Client: Which surface of the target does this antibody Fv cover? The target is an archaeal winged helix-turn-helix domain-containing protein, possibly just one domain of it.

Target: MAEELKDRILKFLEDKRGQKFNIRAISKELGISYATCLKWVEVLIAENKIKVEDYGNIKLVWVEENERPSGEN

Starting Fv: VH: QVQLQESGPGLVEPSGTLSLTCAVSGGSISDNDIWTWVRQTPGTGLEWIGEIWSGDRTDYNPSLKSRVTISVDKSKNQFSLKLSSVIAADTAAYYCAREPNGYVFYDYWGQGTLVTVSS VL: DIQMTQSPSSLSASVGDRVSITCRASQNINNVLNWYQQKPGKAPKLLINAASNLQSGVPSRVSGSGSGTDFTLTISSLQSEDFATYYCQQYADNPWTFGQGTKVEIK

Predicted complex (target, then binder):
């Protein structure tokens, strides 16, 4: 149940790779409480599954674009 | 600098409709910001009424949801509050406010307007 | 709804005094709490975000602390402009709710 929300957040960000979101926007898009959204986003950051830019009162998070493997061609 | 100004009738008959407009100046009503109504009474203190974002997406306090409508008129750079079936307990100072994109607080507020529900 | 309870409801103090105002949430809200100041006839003004982050233009004598359910706003040396009503406000879940306020009056 709680882990399910973490997976929903990660899936949302993976579906929009490269696009940056603030916590409030993710919370409203997924219809989950701000506190729960923030908690799982912080866990995902700590697990190195998403990137973060911290601008003081705002955090922006995203999943990087897939890199092209070295030696492909 | 963004400024917010409430306007509307200060006296409303019981069971009537409270109708307020918040005029925004010094900036525009952005789809990325959240536009909010809050009221204040000595008895209930500060109470979040509801908010509108993305031009037409709304969220309302469950205690008021059946009676409240918030809307935006971008051509007039205004957003509004309607509260139907008013009772004496709806007598309050009404504030409009902006929650800027990505933040979780109100950075600009109107000066507030007192609305009295007559007996 | 998450209920916010402030203590005390009012206090009297003198310029130079240290004052503390407490706020308790009905459930764990981590640090997702704001403090506002309101003077008579004016709208509230944000002082602190995220329990402890002082907003630009707010004097350093104002500070916030706490997490979970118990939070404190402290003014280390009251000035004449600090006589006001102070509100905590949670943003953990909708509806956002405020404490009932603490009025700080001149002794």
């Amino acid at each position: 149940m709680a882990e399910e929300l973490k997976d929903r957040i990660l899936k949302f960000l993976e579906d929009k790779r490269g696009q940056k979101f603030n916590i409030r926007a993710i919370s409203k898009e997924l219809g989950i409480s701000y506190a729960t959204c923030l908690k799982w986003v912080e866990v995902l950051i700590a697990e190195n599954k998403i990137k973060v830019e911290d601008y003081g009162n705002i955090k922006l998070v995203w999943v990087e674009e897939n890199e092209r493997p070295s030696g492909e061609n | 600098q963004v400024q917010l100004q409430e306007s509307g009738p200060g006296l409303v008959e019981p069971s009537g409709t409270l109708s307020l407009t918040c005029a925004v100046s010094g900036g525009s009503i952005s789809d990325n910001d959240i536009w909010t109504w809050v009221r204040q009474t000595p008895g209930t203190g500060l109470e979040w009424i509801g908010e509108i974002w993305s031009g037409d997406r709304t969220d309302y306090n469950p205690s008021l949801k059946s009676r409240v409508t918030i809307s935006v008129d971008k051509s007039k750079n205004q957003f509004s509050l309607k509260l139907s079936s008013v009772i004496a307990a709806d007598t309050a100072a009404y504030y409009c406010a902006r929650e800027p994109n990505g933040y979780v607080f109100y950075d600009y507020w109107g000066q507030g307007t007192l609305v009295t529900v007559s007996s | 709804d998450i209920q916010m309870t402030q203590s005390p409801s009012s206090l009297s103090a003198s310029v130079g005094d240290r004052v503390s105002i407490t706020c308790r949430a009905s459930q764990n809200i981590n640090n997702v709490l704001n403090w506002y100041q309101q003077k008579p006839g004016k709208a509230p003004k944000l002082l602190i975000n995220a329990a402890s982050n002082l907003q630009s233009g707010v004097p350093s004598r104002v500070s916030g602390s706490g997490s979970g359910t118990d939070f404190t706003l402290t003014i280390s040396s009251l000035q004449s402009e600090d006589f006001a009503t102070y509100y905590c406000q949670q943003y953990a879940d909708n509806p956002w709710t405020f404490g009932q306020g603490t009025k700080v009056e001149i002794k």

Consultant: It covers a mostly helical patch that includes R24, K28, E29, Y34 and A35, bordered by the loop residues N22, S33, N57 and I58. I use HC and LC for the antibody's heavy and light chains, numbered sequentially along each, and residues without a prefix are the target's. Every structure and binding outcome here comes from computation, not measurement.

HC E51 forms salt bridges with R24 and K28, HC E99 with R24, and HC R57 with E29. LC V32, LC Y91 and HC V104 gather around Y34. This starting design is our first reference, meaning the best design so far, to which new mutations are added.

Client: What happens with HC E99D and LC A92S together?

Consultant: The result is a large predicted loss, so the reference stays. HC E99, in CDR-H3, pairs with R24, while LC A92, in CDR-L3, makes backbone hydrogen bonds with Y34 and A35. The mutant has no reliably modelled binding arrangement. The shorter aspartate may fall short of R24, or serine's hydroxyl may be unwelcome, but the effects can't be separated.

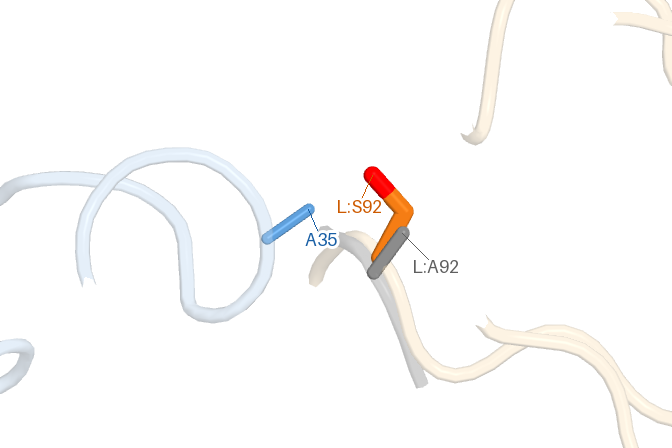
LC A92S beside target A35, with the old side chain in gray, the new one in orange and the target in blue. In every panel, a dashed line is a polar contact in that particular model; the text follows the consensus of the predictions, so the two can differ.

Client: What about LC D93E?

Consultant: Predicted affinity rises, and this design becomes the reference. The aspartate in CDR-L3 rests against S33, whereas the glutamate only grazes it. Glutamate keeps the charge and adds reach and flexibility, but the contacts don't explain the gain.

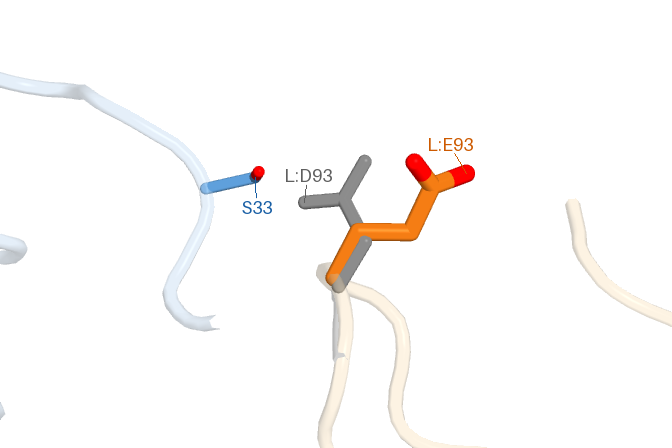
LC D93E with target S33.

Client: And HC G102A with HC Y103F?

Consultant: Computed binding goes down sharply, and neither is kept. In CDR-H3, HC G102 lies lightly against N22, R24, N57 and I58, and HC Y103 leans on N57 and I58. The mutant complex is too uncertain to read. Glycine permits tight fits and backbone angles that alanine resists, which could matter, though the tyrosine's hydroxyl disappears at the same time.

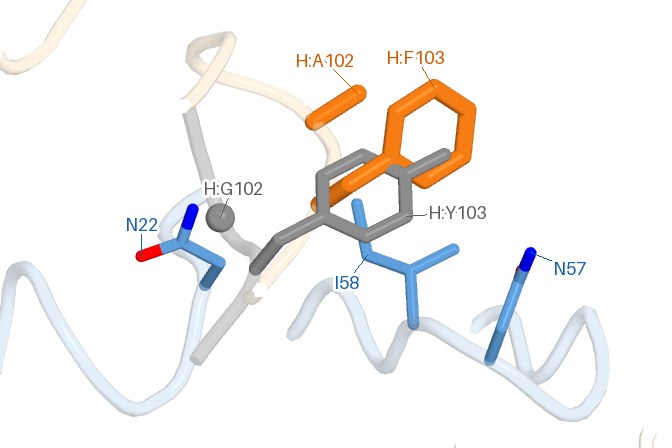
HC G102A and HC Y103F with target N22, N57 and I58.

Client: How does LC N94D fare?

Consultant: It outperforms the reference in silico and joins LC D93E in the new one. Both asparagine and aspartate at this CDR-L3 position only brush R24. Elsewhere, HC W53 gains contact with E29, and HC I34 loses contact with R24. A negative charge near the arginine plausibly helps through longer-range attraction, even without a salt bridge.

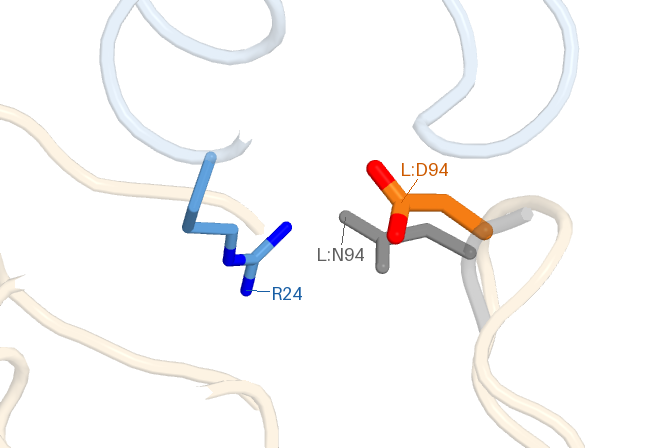
LC N94D with target R24.

Client: What does HC Y103F do alone?

Consultant: Predicted affinity is essentially unchanged, so the reference keeps its tyrosine. Phenylalanine lies against N57 and I58 just as tyrosine does, suggesting that the hydroxyl adds little. That makes HC G102A the likelier cause of the earlier pair's loss, although the reference has changed since then.

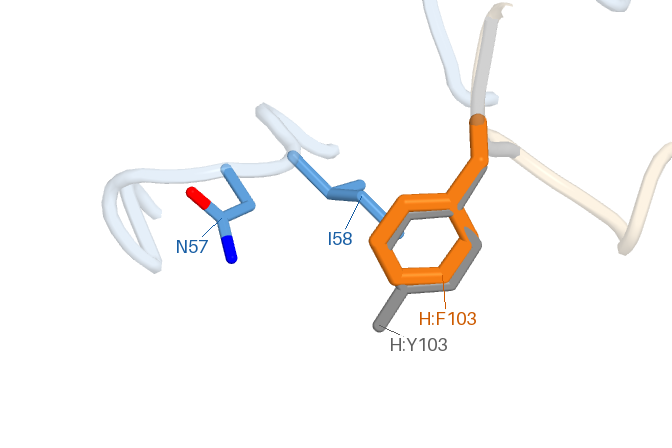
HC Y103F with target N57 and I58.

Client: Suppose we combine HC R57E and LC Y91H?

Consultant: That design underperforms by a wide margin in silico and is dropped. In the reference, HC R57 of CDR-H2 pairs with E29, and LC Y91 of CDR-L3 sits against Y34. No dependable structure emerges for the mutant complex. A glutamate could repel E29, and the smaller, more polar histidine could cover Y34 less well. Either or both may be responsible.

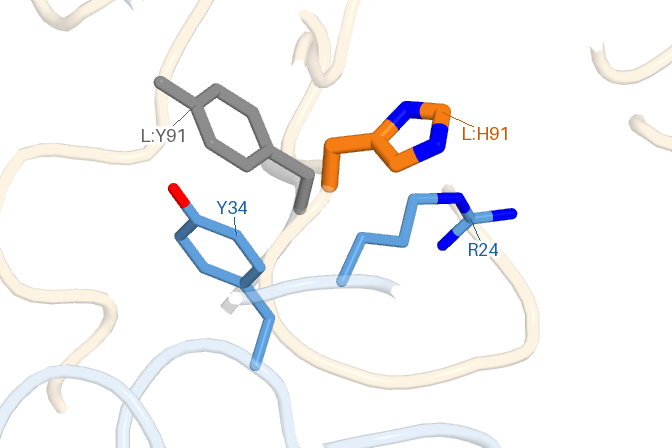
LC Y91H with target R24 and Y34.

Client: And HC N101Y?

Consultant: Computed binding stays about level, and the asparagine remains. This CDR-H3 residue hydrogen bonds to N22, while the tyrosine gives up that bond and settles against A25. The new nonpolar contact may roughly repay the lost polar one.

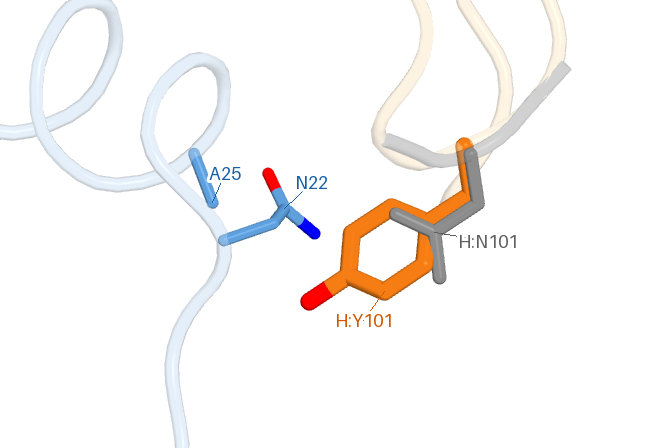
HC N101Y with target N22 and A25.

Client: What comes of HC Y103L plus LC V32L?

Consultant: The pair is expected to enhance affinity, and both enter the reference. HC L103 keeps the tyrosine's contact with I58 but not with N57. In CDR-L1, the longer LC L32 reaches A35 as well as Y34, which the valine already touched. HC I34 also regains R24, and LC E93 now hydrogen bonds to S33. Leucine may fit these nonpolar spots better, but neither mutation can be credited alone.

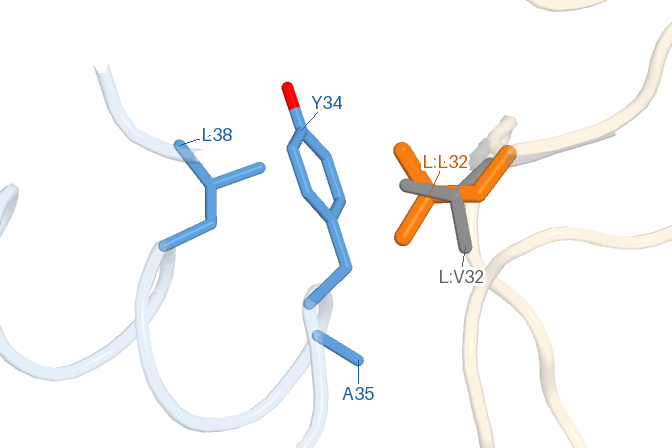
LC V32L with target Y34, A35 and L38.

Client: How about HC I34Q with HC N101L?

Consultant: Predicted affinity falls steeply, so the reference stands. HC I34, in CDR-H1, lies against R24 and K28, while glutamine retains only K28. Leucine at HC 101 cannot make asparagine's side-chain hydrogen bond and hardly meets N22. The bond from LC E93 to S33 goes too. Since tyrosine at HC 101 is tolerated, losing the N22 bond is probably not the whole story. Isoleucine may suit the hydrocarbon stems of R24 and K28 better than a polar amide does.

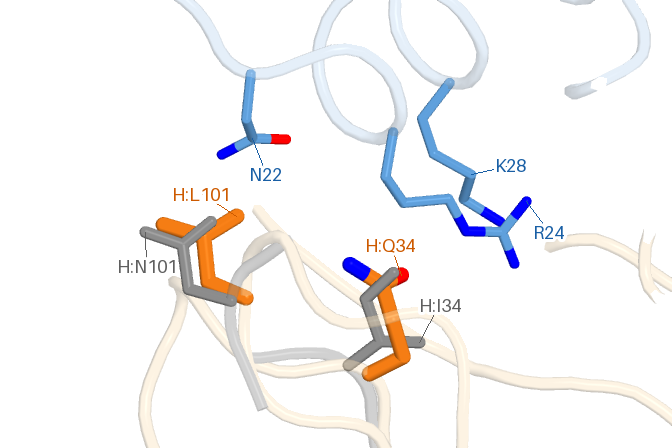
HC I34Q and HC N101L with target N22, R24 and K28.

Client: What is the effect of HC E99S?

Consultant: A large predicted loss, and the glutamate stays. Its salt bridge with R24 vanishes, and the short, neutral serine finds no lasting partner on the target. HC V104 also loses R24, and LC E93 loses its bond to S33. I infer that this glutamate anchors the arginine and helps seat the neighbouring loops. The earlier design containing HC E99D fits that reading, though it doesn't prove that length matters.

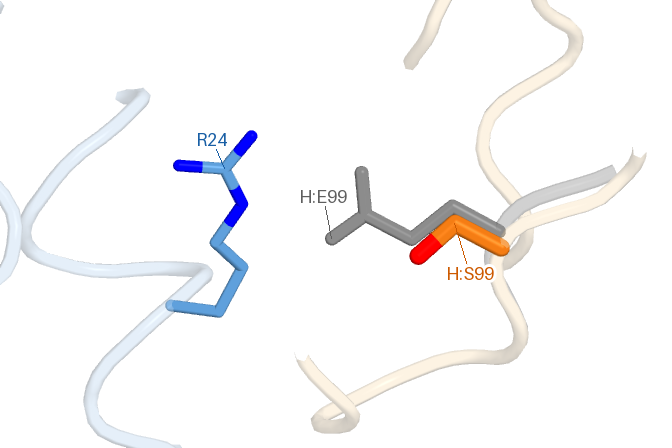
HC E99S with target R24.

Client: And HC G102N together with HC V104M?

Consultant: They are expected to reduce affinity greatly, and neither carries forward. Asparagine presses against R24, which the glycine only skims. Methionine, also in CDR-H3, touches R24 and Y34 as valine does. The hydrogen bonds from HC N101 to N22 and from LC E93 to S33 both disappear. Added bulk may displace the loop, though we can't tell which mutation matters more.

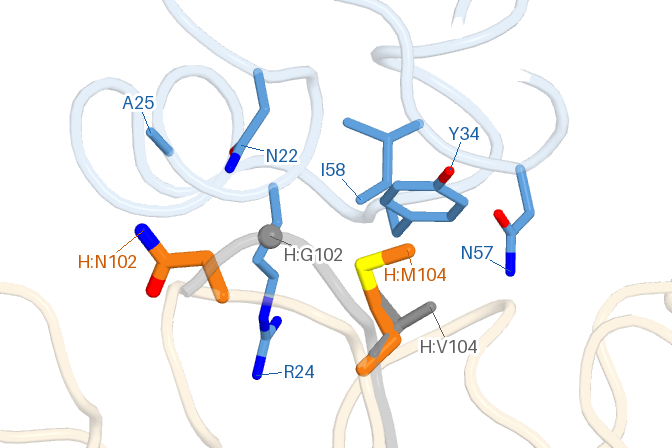
HC G102N and HC V104M with target N22, R24, A25, Y34, N57 and I58.

Client: What does LC A92K give?

Consultant: Computed binding drops a long way, so alanine is retained. In the reference, its backbone hydrogen bonds to A35. Lysine keeps that bond, adds a backbone bond to Y34 and rests against A35. LC D94 even gains a salt bridge with R24, though LC E93 loses its bond to S33. These mostly added contacts don't explain the result. A long, positive side chain may be costly to accommodate so close to the target's backbone.

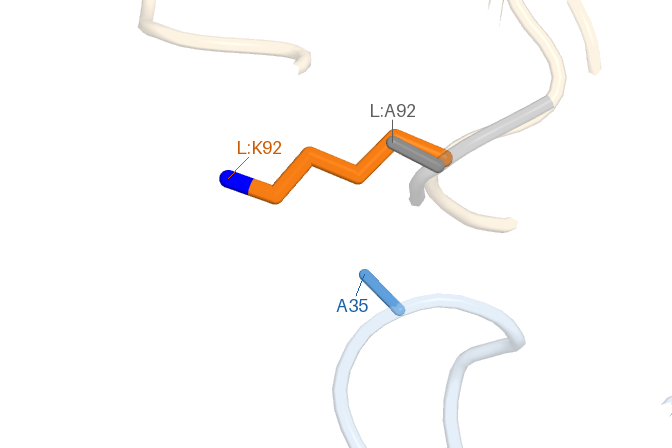
LC A92K with target A35.

Client: What about HC D31S and HC R57K?

Consultant: There is no clear predicted change, and the reference is kept. HC 31, in CDR-H1, has no persistent target contact as either residue. Lysine at HC 57 stays positive but trades the salt bridge with E29 for a faint touch. HC W53 also loses E29, while HC L103 picks up N57. The bridge therefore looks dispensable, unless the other changes compensate.

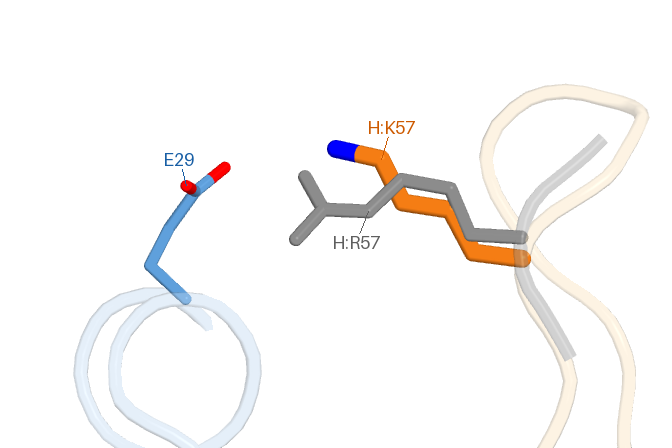
HC R57K with target E29.

Client: How does HC V104I compare?

Consultant: It underperforms in silico, so valine stays. Both side chains nestle against R24 and Y34, and the contacts show no cause. Perhaps the space is already filled and one more carbon crowds it, which would also fit the design containing HC V104M.

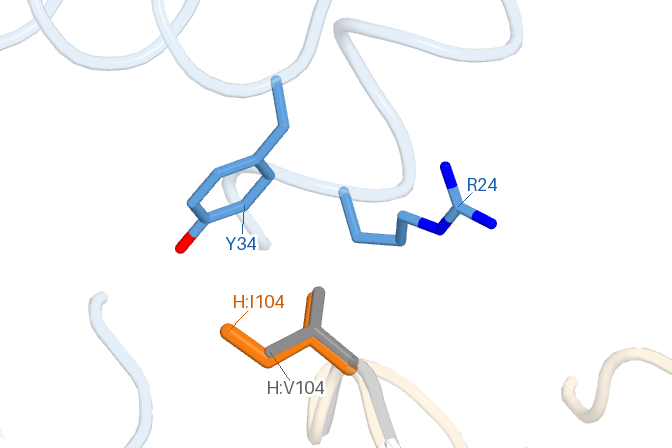
HC V104I with target R24 and Y34.

Client: And HC G102E?

Consultant: Predicted affinity falls, and the reference is unchanged. Glutamate replaces glycine's light contacts with firmer ones to R24 and A25, yet forms no salt bridge. HC N101 switches to a backbone hydrogen bond with N22, and HC I34 loses R24. Every design replacing this glycine loses predicted affinity, suggesting that the loop needs its small size or flexibility, although only this one changes it alone.

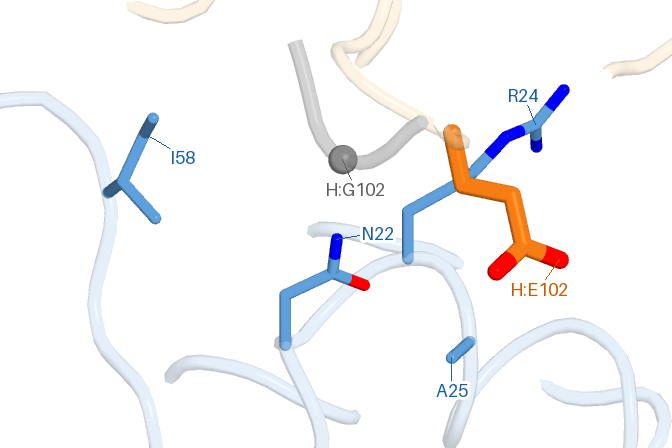
HC G102E with target N22, R24, A25 and I58.

Client: Which design is best overall?

Consultant: The one carrying HC Y103L, LC V32L, LC D93E and LC N94D. It shows a large predicted gain over the start, and its interface is modelled with confidence.

Final Fv: VH: QVQLQESGPGLVEPSGTLSLTCAVSGGSISDNDIWTWVRQTPGTGLEWIGEIWSGDRTDYNPSLKSRVTISVDKSKNQFSLKLSSVIAADTAAYYCAREPNGLVFYDYWGQGTLVTVSS VL: DIQMTQSPSSLSASVGDRVSITCRASQNINNLLNWYQQKPGKAPKLLINAASNLQSGVPSRVSGSGSGTDFTLTISSLQSEDFATYYCQQYAEDPWTFGQGTKVEIK

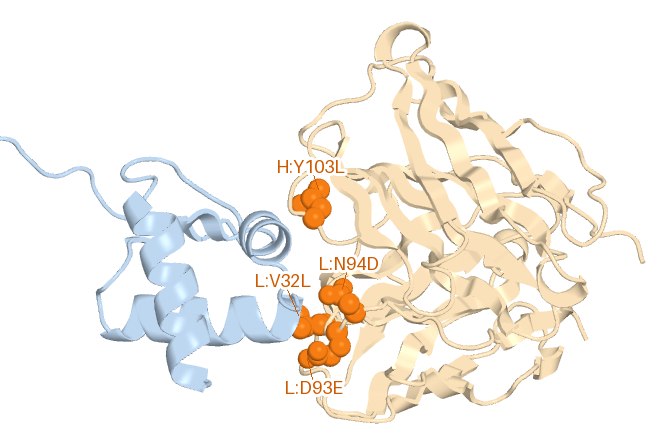
The whole final complex, with the target in pale blue, the binder in pale orange and side chains that differ from the start as orange spheres.

Client: So what does this target want from a binder?

Consultant: The predictions favor acidic partners for R24 and K28. HC E99 has the strongest support, while HC E51 and HC D59 also form salt bridges in the final model but are never varied. Aspartate is favored nearby at LC 94, and glutamate at LC 93, beside S33.

Around those charges, they favor well-fitted nonpolar and aromatic side chains: HC I34, HC W53 and LC W96 along R24 or K28, and HC V104 and LC Y91 at Y34. Leucines at LC 32, against Y34 and A35, and at HC 103, against I58, are favored as a pair. There is some latitude at HC 101, for asparagine or tyrosine, and apparently at HC 57, for arginine or lysine.

They argue against removing the acid at HC 99, replacing the glycine at HC 102, enlarging HC V104 or putting lysine at LC 92, where alanine already allows the backbone bond to A35. On this surface, extra contacts alone don't ensure better predicted binding.